The binder covers a stretch of β-sheet and its flanking loops on an MmcQ/YjbR family DNA-binding protein from Polyangiaceae, a surface that mixes aromatic rings, glycines and charged side chains. The binder itself is a three-helix miniprotein of 64 residues. All structures and effects here are computed rather than measured, each effect reflecting how a model rates the predicted interface.

Target sequence: MQGPGGILERFRAICMSLPEATEVLAWGHPTFRVKDKIFAGIGGKNGVWSFGVKTTLEMQAGLVATDPRFTIAKYVGKHGWVDVRIDEQKDGPVDWNEVRALVVGSYKMIAPKALASRVED

Starting binder sequence: QRKREELLEILYYYMRVIKDEEAVNRLMKVLAKEYDVDEDELDDILFEAARAEQFEEEEEEEEQ

Predicted starting complex, target first:
């Protein structure tokens, strides 16, 4: 019996709630896109998940310096991408308001202005 | 674009072989120019490949 709203399903729901969002599997790993540009992705193994979002370089530096769940994304880190750990055994329950804020921030950086302006915090 | 998918497969393969992040990035800039892929699209390709690499790795097998 699957439970309602597993981590992947809740993350997907957040991403897909955004205007014109689409989901594309990149080698088995969900990516979420607006006008074919990625604004978020998620993957997981053995009950531990990680999702990627774009932030400003200033925000990236602050998050990584103060919170061990955040790491600079490999290869694309110079463009503001971070990886965020989701591990309920290590970090406790997921703060879905925080996840949404991160996803929305990334979406607004990636999406055309007309679409980004339609998103309420 | 079919070429985008080919470029992604090439990138993923060489990320596993070339462990130098800067070398991979330099290679991909050259290939992106050859495939007429702009920098935003290159970033997406790098993002996809990096996350695929992240989740396929399990080299913490200390068994002997």
């Amino acid at each position: 019996m699957q439970g309602p709203g597993g981590i992947l399903e809740r993350f997907r729901a957040i991403c897909m709630s955004l205007p014109e969002a689409t989901e594309v599997l990149a080698w088995g790993h969900p990516t979420f896109r607006v006008k074919d540009k990625i604004f978020a992705g998620i993957g997981g193994k053995n009950g531990v998940w990680s999702f990627g979002v774009k932030t400003t370089l200033e925000m990236q530096a602050g998050l990584v310096a103060t919170d061990p769940r955040f790491t600079i994304a490999k290869y694309v880190g110079k463009h503001g991408w971070v990886d965020v750990r989701i591990d309920e055994q290590k970090d406790g329950p997921v703060d879905w308001n925080e996840v949404r804020a991160l996803v929305v921030g990334s979406y607004k950086m990636i999406a055309p202005k007309a679409l980004a302006s339609r998103v309420e915090d | 674009q079919r070429k985008r998918e080919e470029l992604l497969e090439i990138l993923y393969y060489y990320m596993r072989v070339i462990k130098d992040e800067e070398a991979v990035n330099r290679l991909m800039k050259v290939l992106a120019k050859e495939y007429d892929v702009d920098e935003d699209e290159l970033d997406d390709i790098l993002f996809e490949a990096a996350r695929a690499e992240q989740f396929e790795e399990e080299e913490e097998e200390e068994e002997q």

Replacements are always in the binder. Each mutant is made from, and compared with, the baseline: the best design so far, beginning with the starting sequence.

What does Y12N do in the first helix? It is predicted to be neutral, and the baseline stays. Both tyrosine and the smaller asparagine rest against target W27, which suggests that this contact does not require a ring on the binder's side.

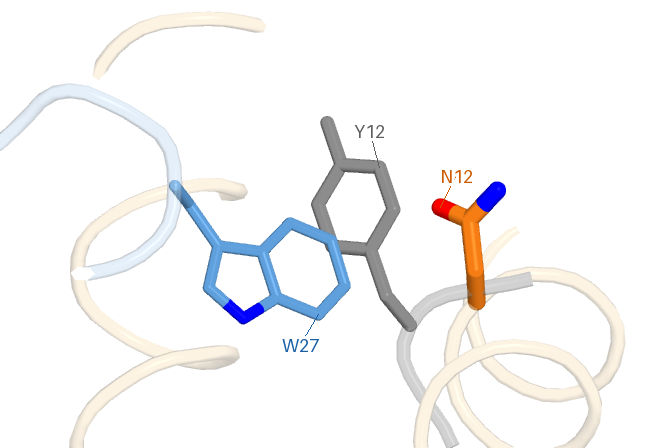
Y12N beside target W27, with the old side chain gray, the new one orange and the target's residues blue. Here and below, any dashes link polar atoms that lie close in one sampled model; the discussion ignores those that don't recur across predictions.

How does E57L fare in the third helix? This too is computed to be neutral and is not kept. Neither glutamate nor leucine has a lasting contact with the target, so the added hydrophobic surface probably has nothing to cover.

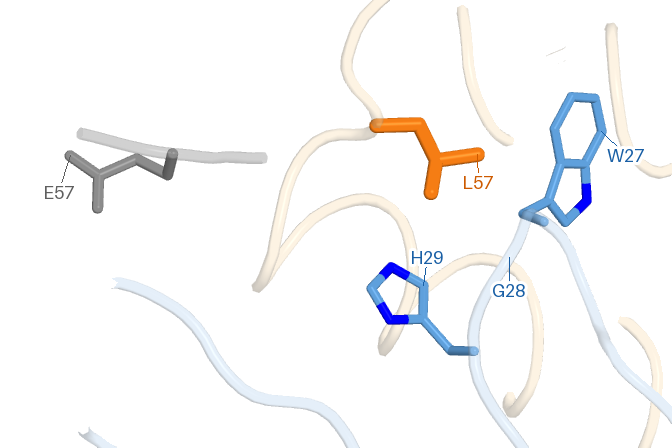
E57L near target W27, G28 and H29, with the old binder laid onto the new pose.

What follows from combining N25D, D43F, F47A and F55D? The set is predicted to be strongly deleterious. In the baseline, binder N25 touches target Y75, D43 hydrogen-bonds to target H79, and F55 lies on target H29 and G43. Binder F47 covers target I38, G41, G52 and W81, where the glycines leave room for a ring. Emptying that space is a plausible cause, but the mutant cannot be placed reliably, and no replacement is isolated.

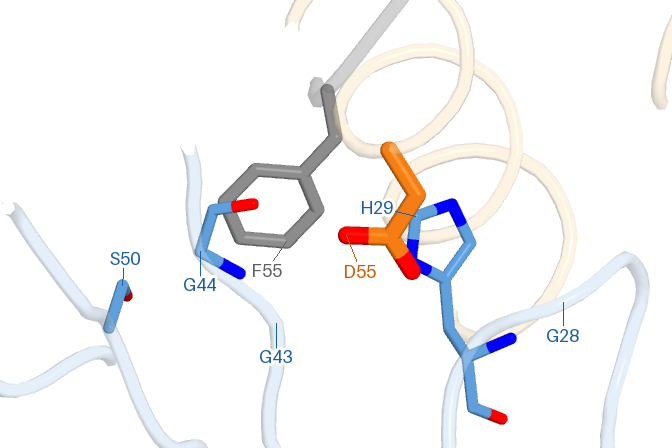
F55D near target H29, G43 and S50, with the mutant laid onto the earlier design's pose.

What about E9K, E48K and F55W? They are computed to be highly unfavorable, leaving the binder's position uncertain. Binder E9 has no steady partner, but E48 forms a salt bridge with target R33, which lysine might repel. Tryptophan might also be too bulky beside target H29 and G43.

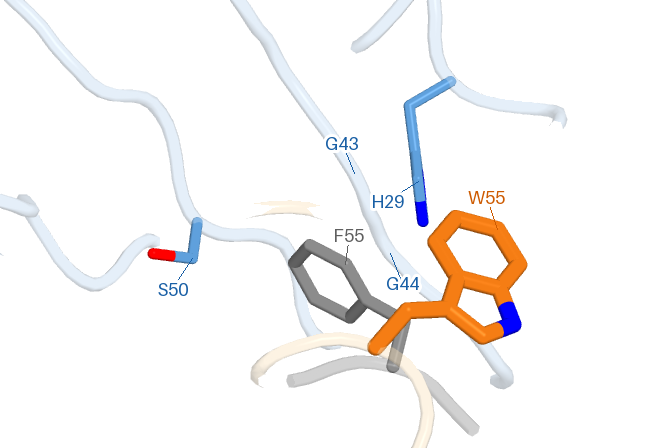
F55W with target H29, G43, G44 and S50.

How do R4I, E21D, D43Y and F55L compare with the baseline? The mutant is predicted to be deleterious, with no dependable pose. It removes a positive charge near target R33, but also shortens binder E21, which hydrogen-bonds to the backbone of target Y75, and alters the partners of target H79 and H29. Any of these could contribute.

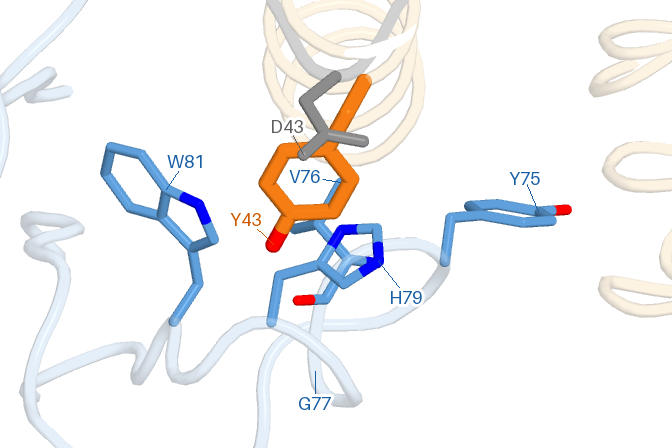
D43Y near target V76, H79 and W81, with the mutant laid onto the earlier design's pose.

What is the effect of I10T, E53A, Q54V and F55S? The computed effect is unfavorable, and the mutant's contacts cannot be trusted. Binder I10 and Q54 have little or no contact to lose. Alanine, however, cannot keep the salt bridge from E53 to target K74, and serine offers target H29 far less surface than phenylalanine, so these are plausible costs.

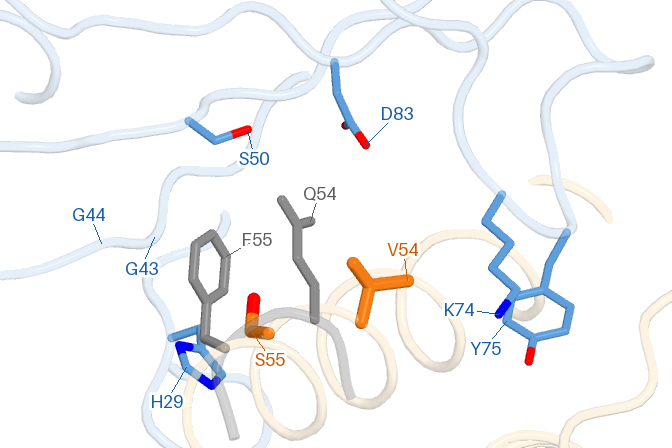
F55S and Q54V with target H29, G43, S50, K74 and D83.

What does A52Q do on its own? It is predicted to be beneficial and enters the baseline. Like alanine, glutamine at this third-helix position leans on target W27, and elsewhere binder E62 gains a salt bridge with target K45. The longer side chain may fit the broad tryptophan ring better while keeping a polar tip available.

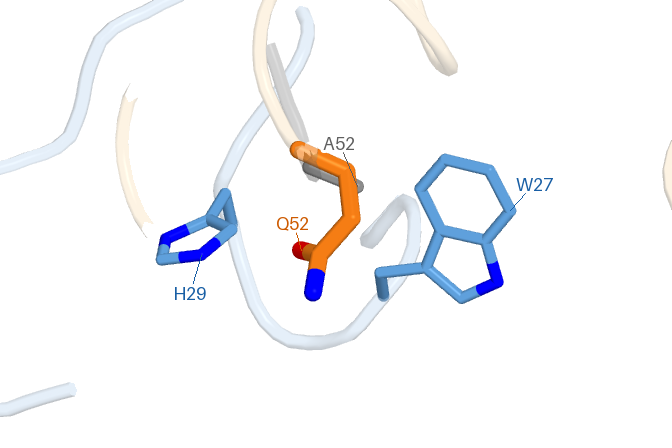
A52Q beside target W27 and H29.

How does F55R fare alone? It is computed to be unfavorable and is set aside. Phenylalanine touches target H29 and G43, whereas arginine keeps only H29. A flat ring may cover the exposed glycine backbone more readily than a flexible, charged chain does in this setting.

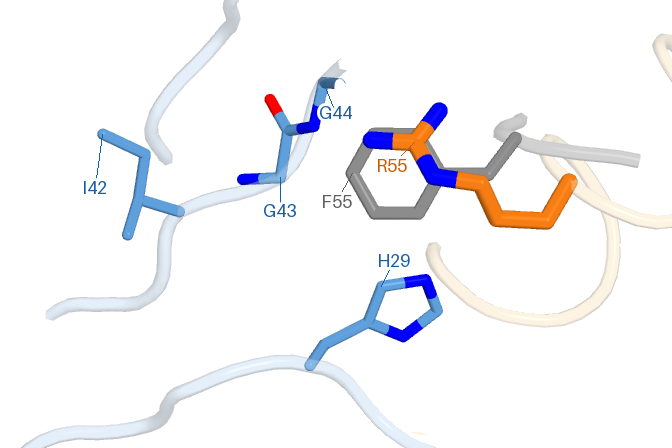
F55R with target H29, I42, G43 and G44.

What happens with F47I, E48F and Q54S? A strongly deleterious effect is predicted, and the binder has no well-defined placement. Branched isoleucine may fill the space by target W81 poorly, while phenylalanine at binder position 48 cannot form the salt bridge with target R33. Both mutants so far that replace F47 fare very badly, which points to that ring without proving its role.

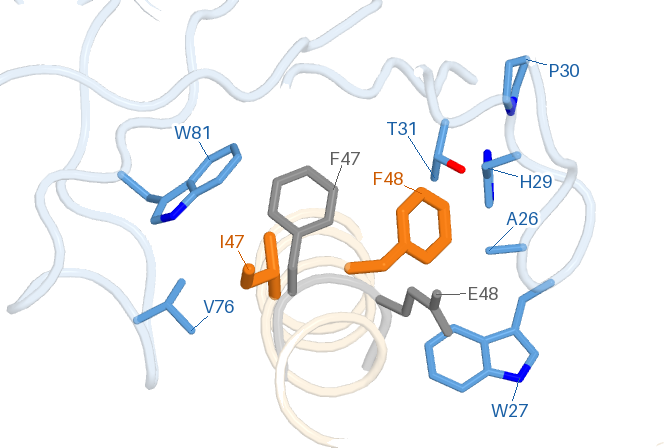
F47I and E48F with target A26, W27, V76 and W81.

What comes of E6M, N25V and D43E? The combination is computed to be favorable, and all three are carried forward. Binder D43 hydrogen-bonds to target H79; the longer E43 still touches H79 but reaches target K54 for a salt bridge and W81 for a hydrogen bond. Binder V25 stays on target Y75 without asparagine's hydrogen bond, position 6 remains off the interface, and binder E22 now pairs with target K78. Glutamate's extra reach is an attractive explanation, though it is not tested alone.

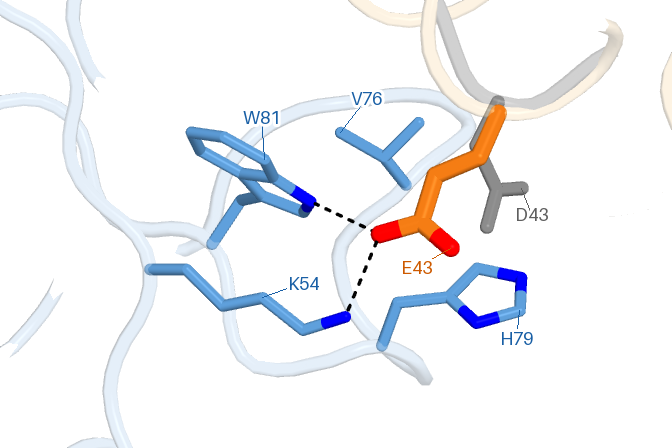
D43E with target K54, V76, H79 and W81.

How do D40M, R51K and E62I affect the design? They are predicted to be neutral, so none is kept. Salt bridges from binder D40 to target K37 and from E62 to target K45 disappear. Lysine at binder position 51 preserves arginine's bonds to target S50 and D83, while trading contact with target F51 for H29. The lost bridges seem dispensable, unless new packing, including that of binder F55, offsets them.

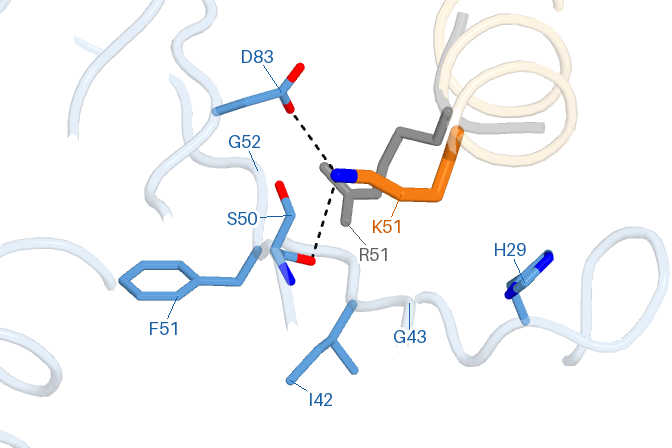
R51K with target H29, S50, F51 and D83.

What results from D36G, D44N, E53A and F55R together? The set is predicted to be beneficial and becomes the baseline. Binder N44 keeps aspartate's hydrogen bond to the backbone of target I38 and adds one to that of target D36, as suits an amide that can both donate and accept. Binder G36 lies in a loop away from the target, and A53 gives up bonds to target K74 and Y75. R55 now touches both target H29 and G43. Since F55R alone is unfavorable, its companions may either outweigh its cost or help it settle differently.

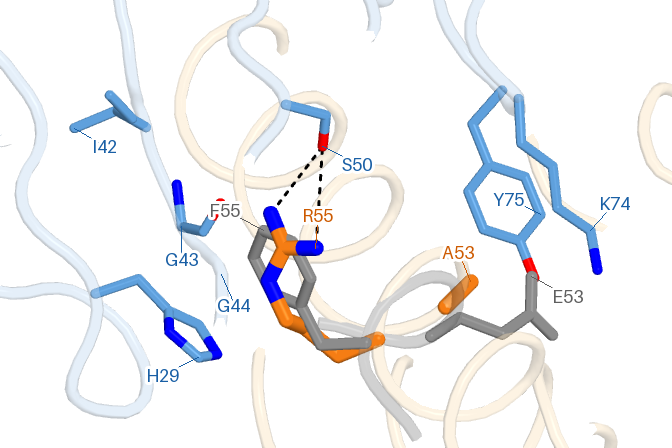
F55R and E53A with target H29, G43, K74 and Y75.

What do E43P, R55K and E62R bring? They are computed to be very unfavorable. Proline loses glutamate's contacts with target K54, H79 and W81 and, lacking a backbone NH, may disturb the third helix. Binder K55 only grazes target H29, and R62 loses the pairing with target K45. Proline is the likeliest culprit, although the three cannot be separated.

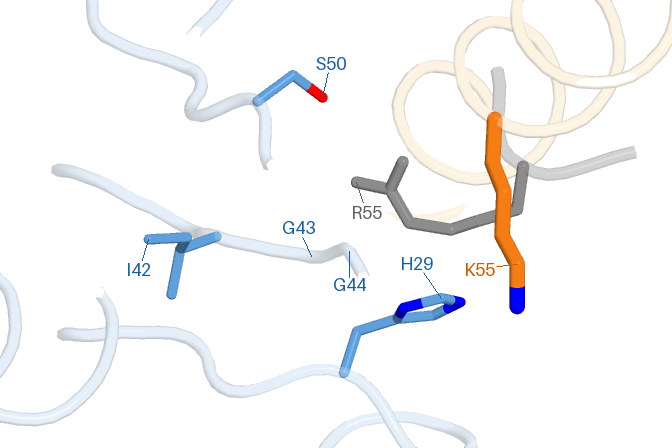
R55K with target H29, G43 and S50.

How does the design respond to R4E, A50G and E62A? The predicted effect is neutral, and the baseline stands. Binder position 4 no longer puts a like charge near target R33, G50 retains only a faint touch of target K74, and A62 drops the salt bridge to target K45. These interactions may be minor, or their changes may cancel.

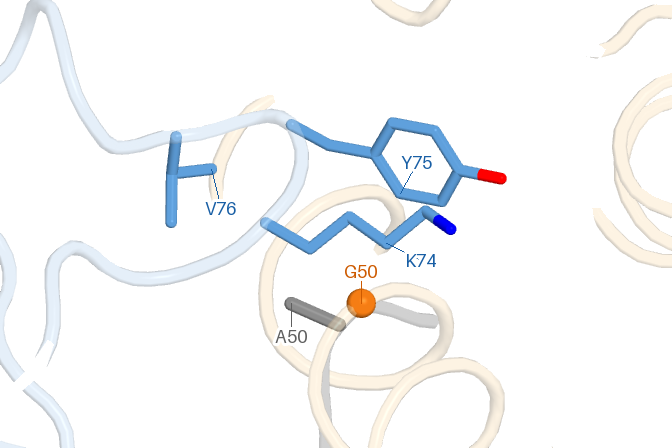
A50G beside target K74, Y75 and V76.

What about R4V, E22W, A49G and A50R? This mutant is predicted to be deleterious. Binder R50 gains contacts with target A73, Y75 and V76 and a salt bridge to D83, but neighboring binder R51 loses a hydrogen bond to target S50. W22 exchanges a salt bridge with target K78 for simple packing, while G49 loses target Y75 and may loosen the helix. The new contacts apparently fail to make up for what is disturbed.

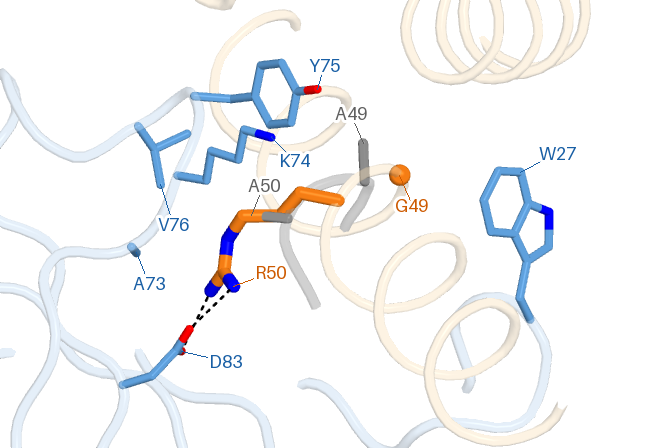
A50R and A49G with target W27, A73, Y75, V76 and D83.

What does E48T do alone? It is computed to be favorable and is kept. Threonine gives up the salt bridge to target R33 and contact with I38, sitting instead against target A26 and W27. Binder L8 and A49 also come into contact with W27. A compact side chain may let the helices nestle around this ring, and the earlier poor results with E48K and E48F are unlikely to reflect the lost salt bridge alone.

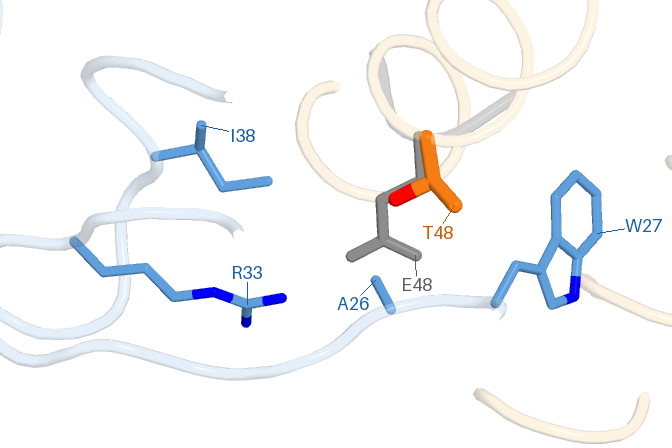
E48T with target A26, W27, R33 and I38.

How does Q54V fare by itself? The replacement is predicted to be beneficial and joins the baseline. Both glutamine and valine merely brush target S50 and D83, so the contacts do not explain the gain. Q54V also belongs to an earlier unfavorable combination, a reminder that a group's outcome need not apply to each member.

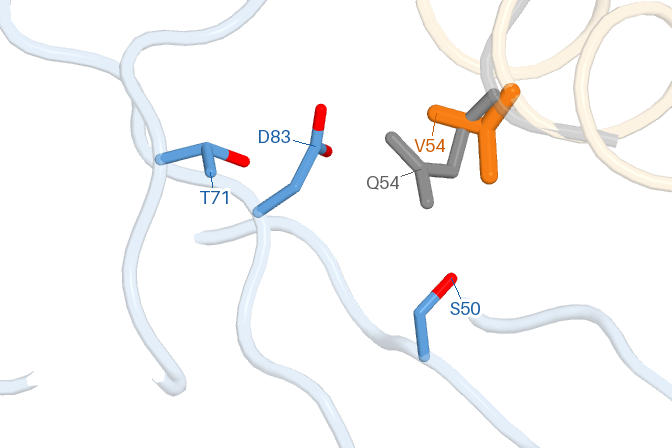
Q54V near target S50, T71 and D83.

What is the effect of V25I, N44D, T48I and Q52A? Together they are computed to be unfavorable and are not adopted. Binder I25 stays on target Y75, and I48 adds contact with target I38. However, D44 loses the hydrogen bond to the backbone of target D36, and A52 loses the one that Q52 by now makes to target H29. Both undo replacements from favorable mutants, suggesting that these amides matter more than the added bulk.

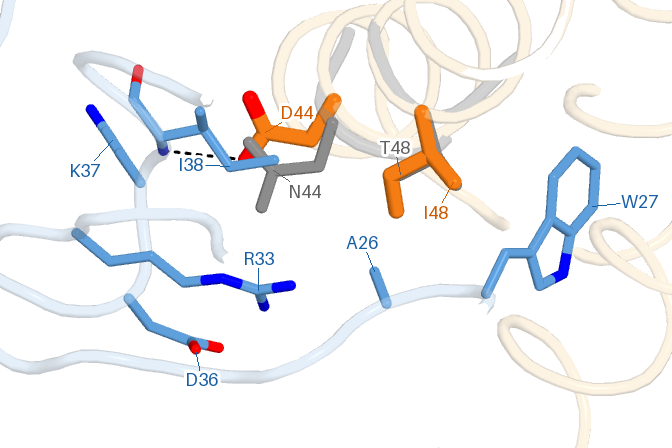
T48I and N44D with target A26, W27, D36 and I38.

The best design overall is the baseline reached with Q54V, which also carries E6M, N25V, D36G, D43E, D44N, E48T, A52Q, E53A and F55R. It is computed to be far more favorable than the start, and its interface is predicted with confidence.

Final binder sequence: QRKREMLLEILYYYMRVIKDEEAVVRLMKVLAKEYGVDEDELENILFTAARQAVREEEEEEEEQ

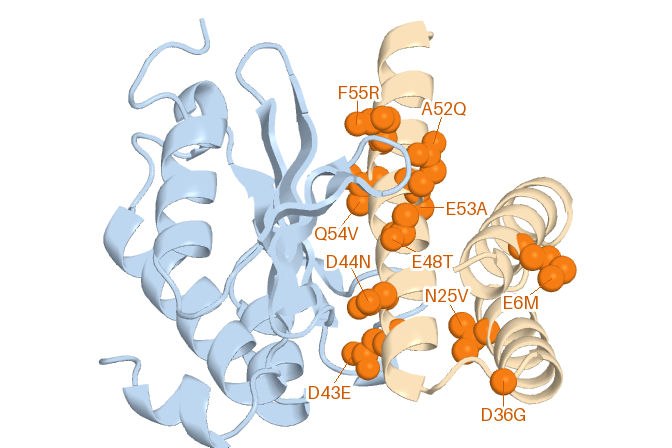
The whole final complex, with the target pale blue, the binder pale orange and the side chains that differ from the start as orange spheres.

Against this target, the predictions favor a binder whose third helix carries most of the interface. At its center, binder F47 lays an aromatic ring over target I38, A40, G41, G52 and W81. Around it, the favored designs have polar side chains of suitable reach: E43 for target K54 and W81, N44 for the backbone of target D36 and I38, and Q52 for target W27 and H29. A positive residue at binder position 51, arginine or apparently lysine, meets target S50 and D83.

The target's loop aromatics are covered mostly by small or hydrophobic groups: binder L8, M15, T48 and A49 around W27, and binder M15, V24, V25, L46 and A49 around Y75. Binder E21 and E22 add polar links to target Y75 and K78, while phenylalanine or, depending on its companions, arginine at position 55 covers target H29. The clearest evidence supports Q52, T48 and V54, each favorable as a single replacement; the other preferences are inferred from combinations and contacts.

The predictions argue against shrinking F47, placing proline or an aromatic ring at position 43, or putting lysine or phenylalanine at 48, though all of these are seen only alongside other replacements. They also give little reason to pursue every salt bridge, since those to target R33, K37, K45 and K74 can each be lost in a neutral or favorable mutant.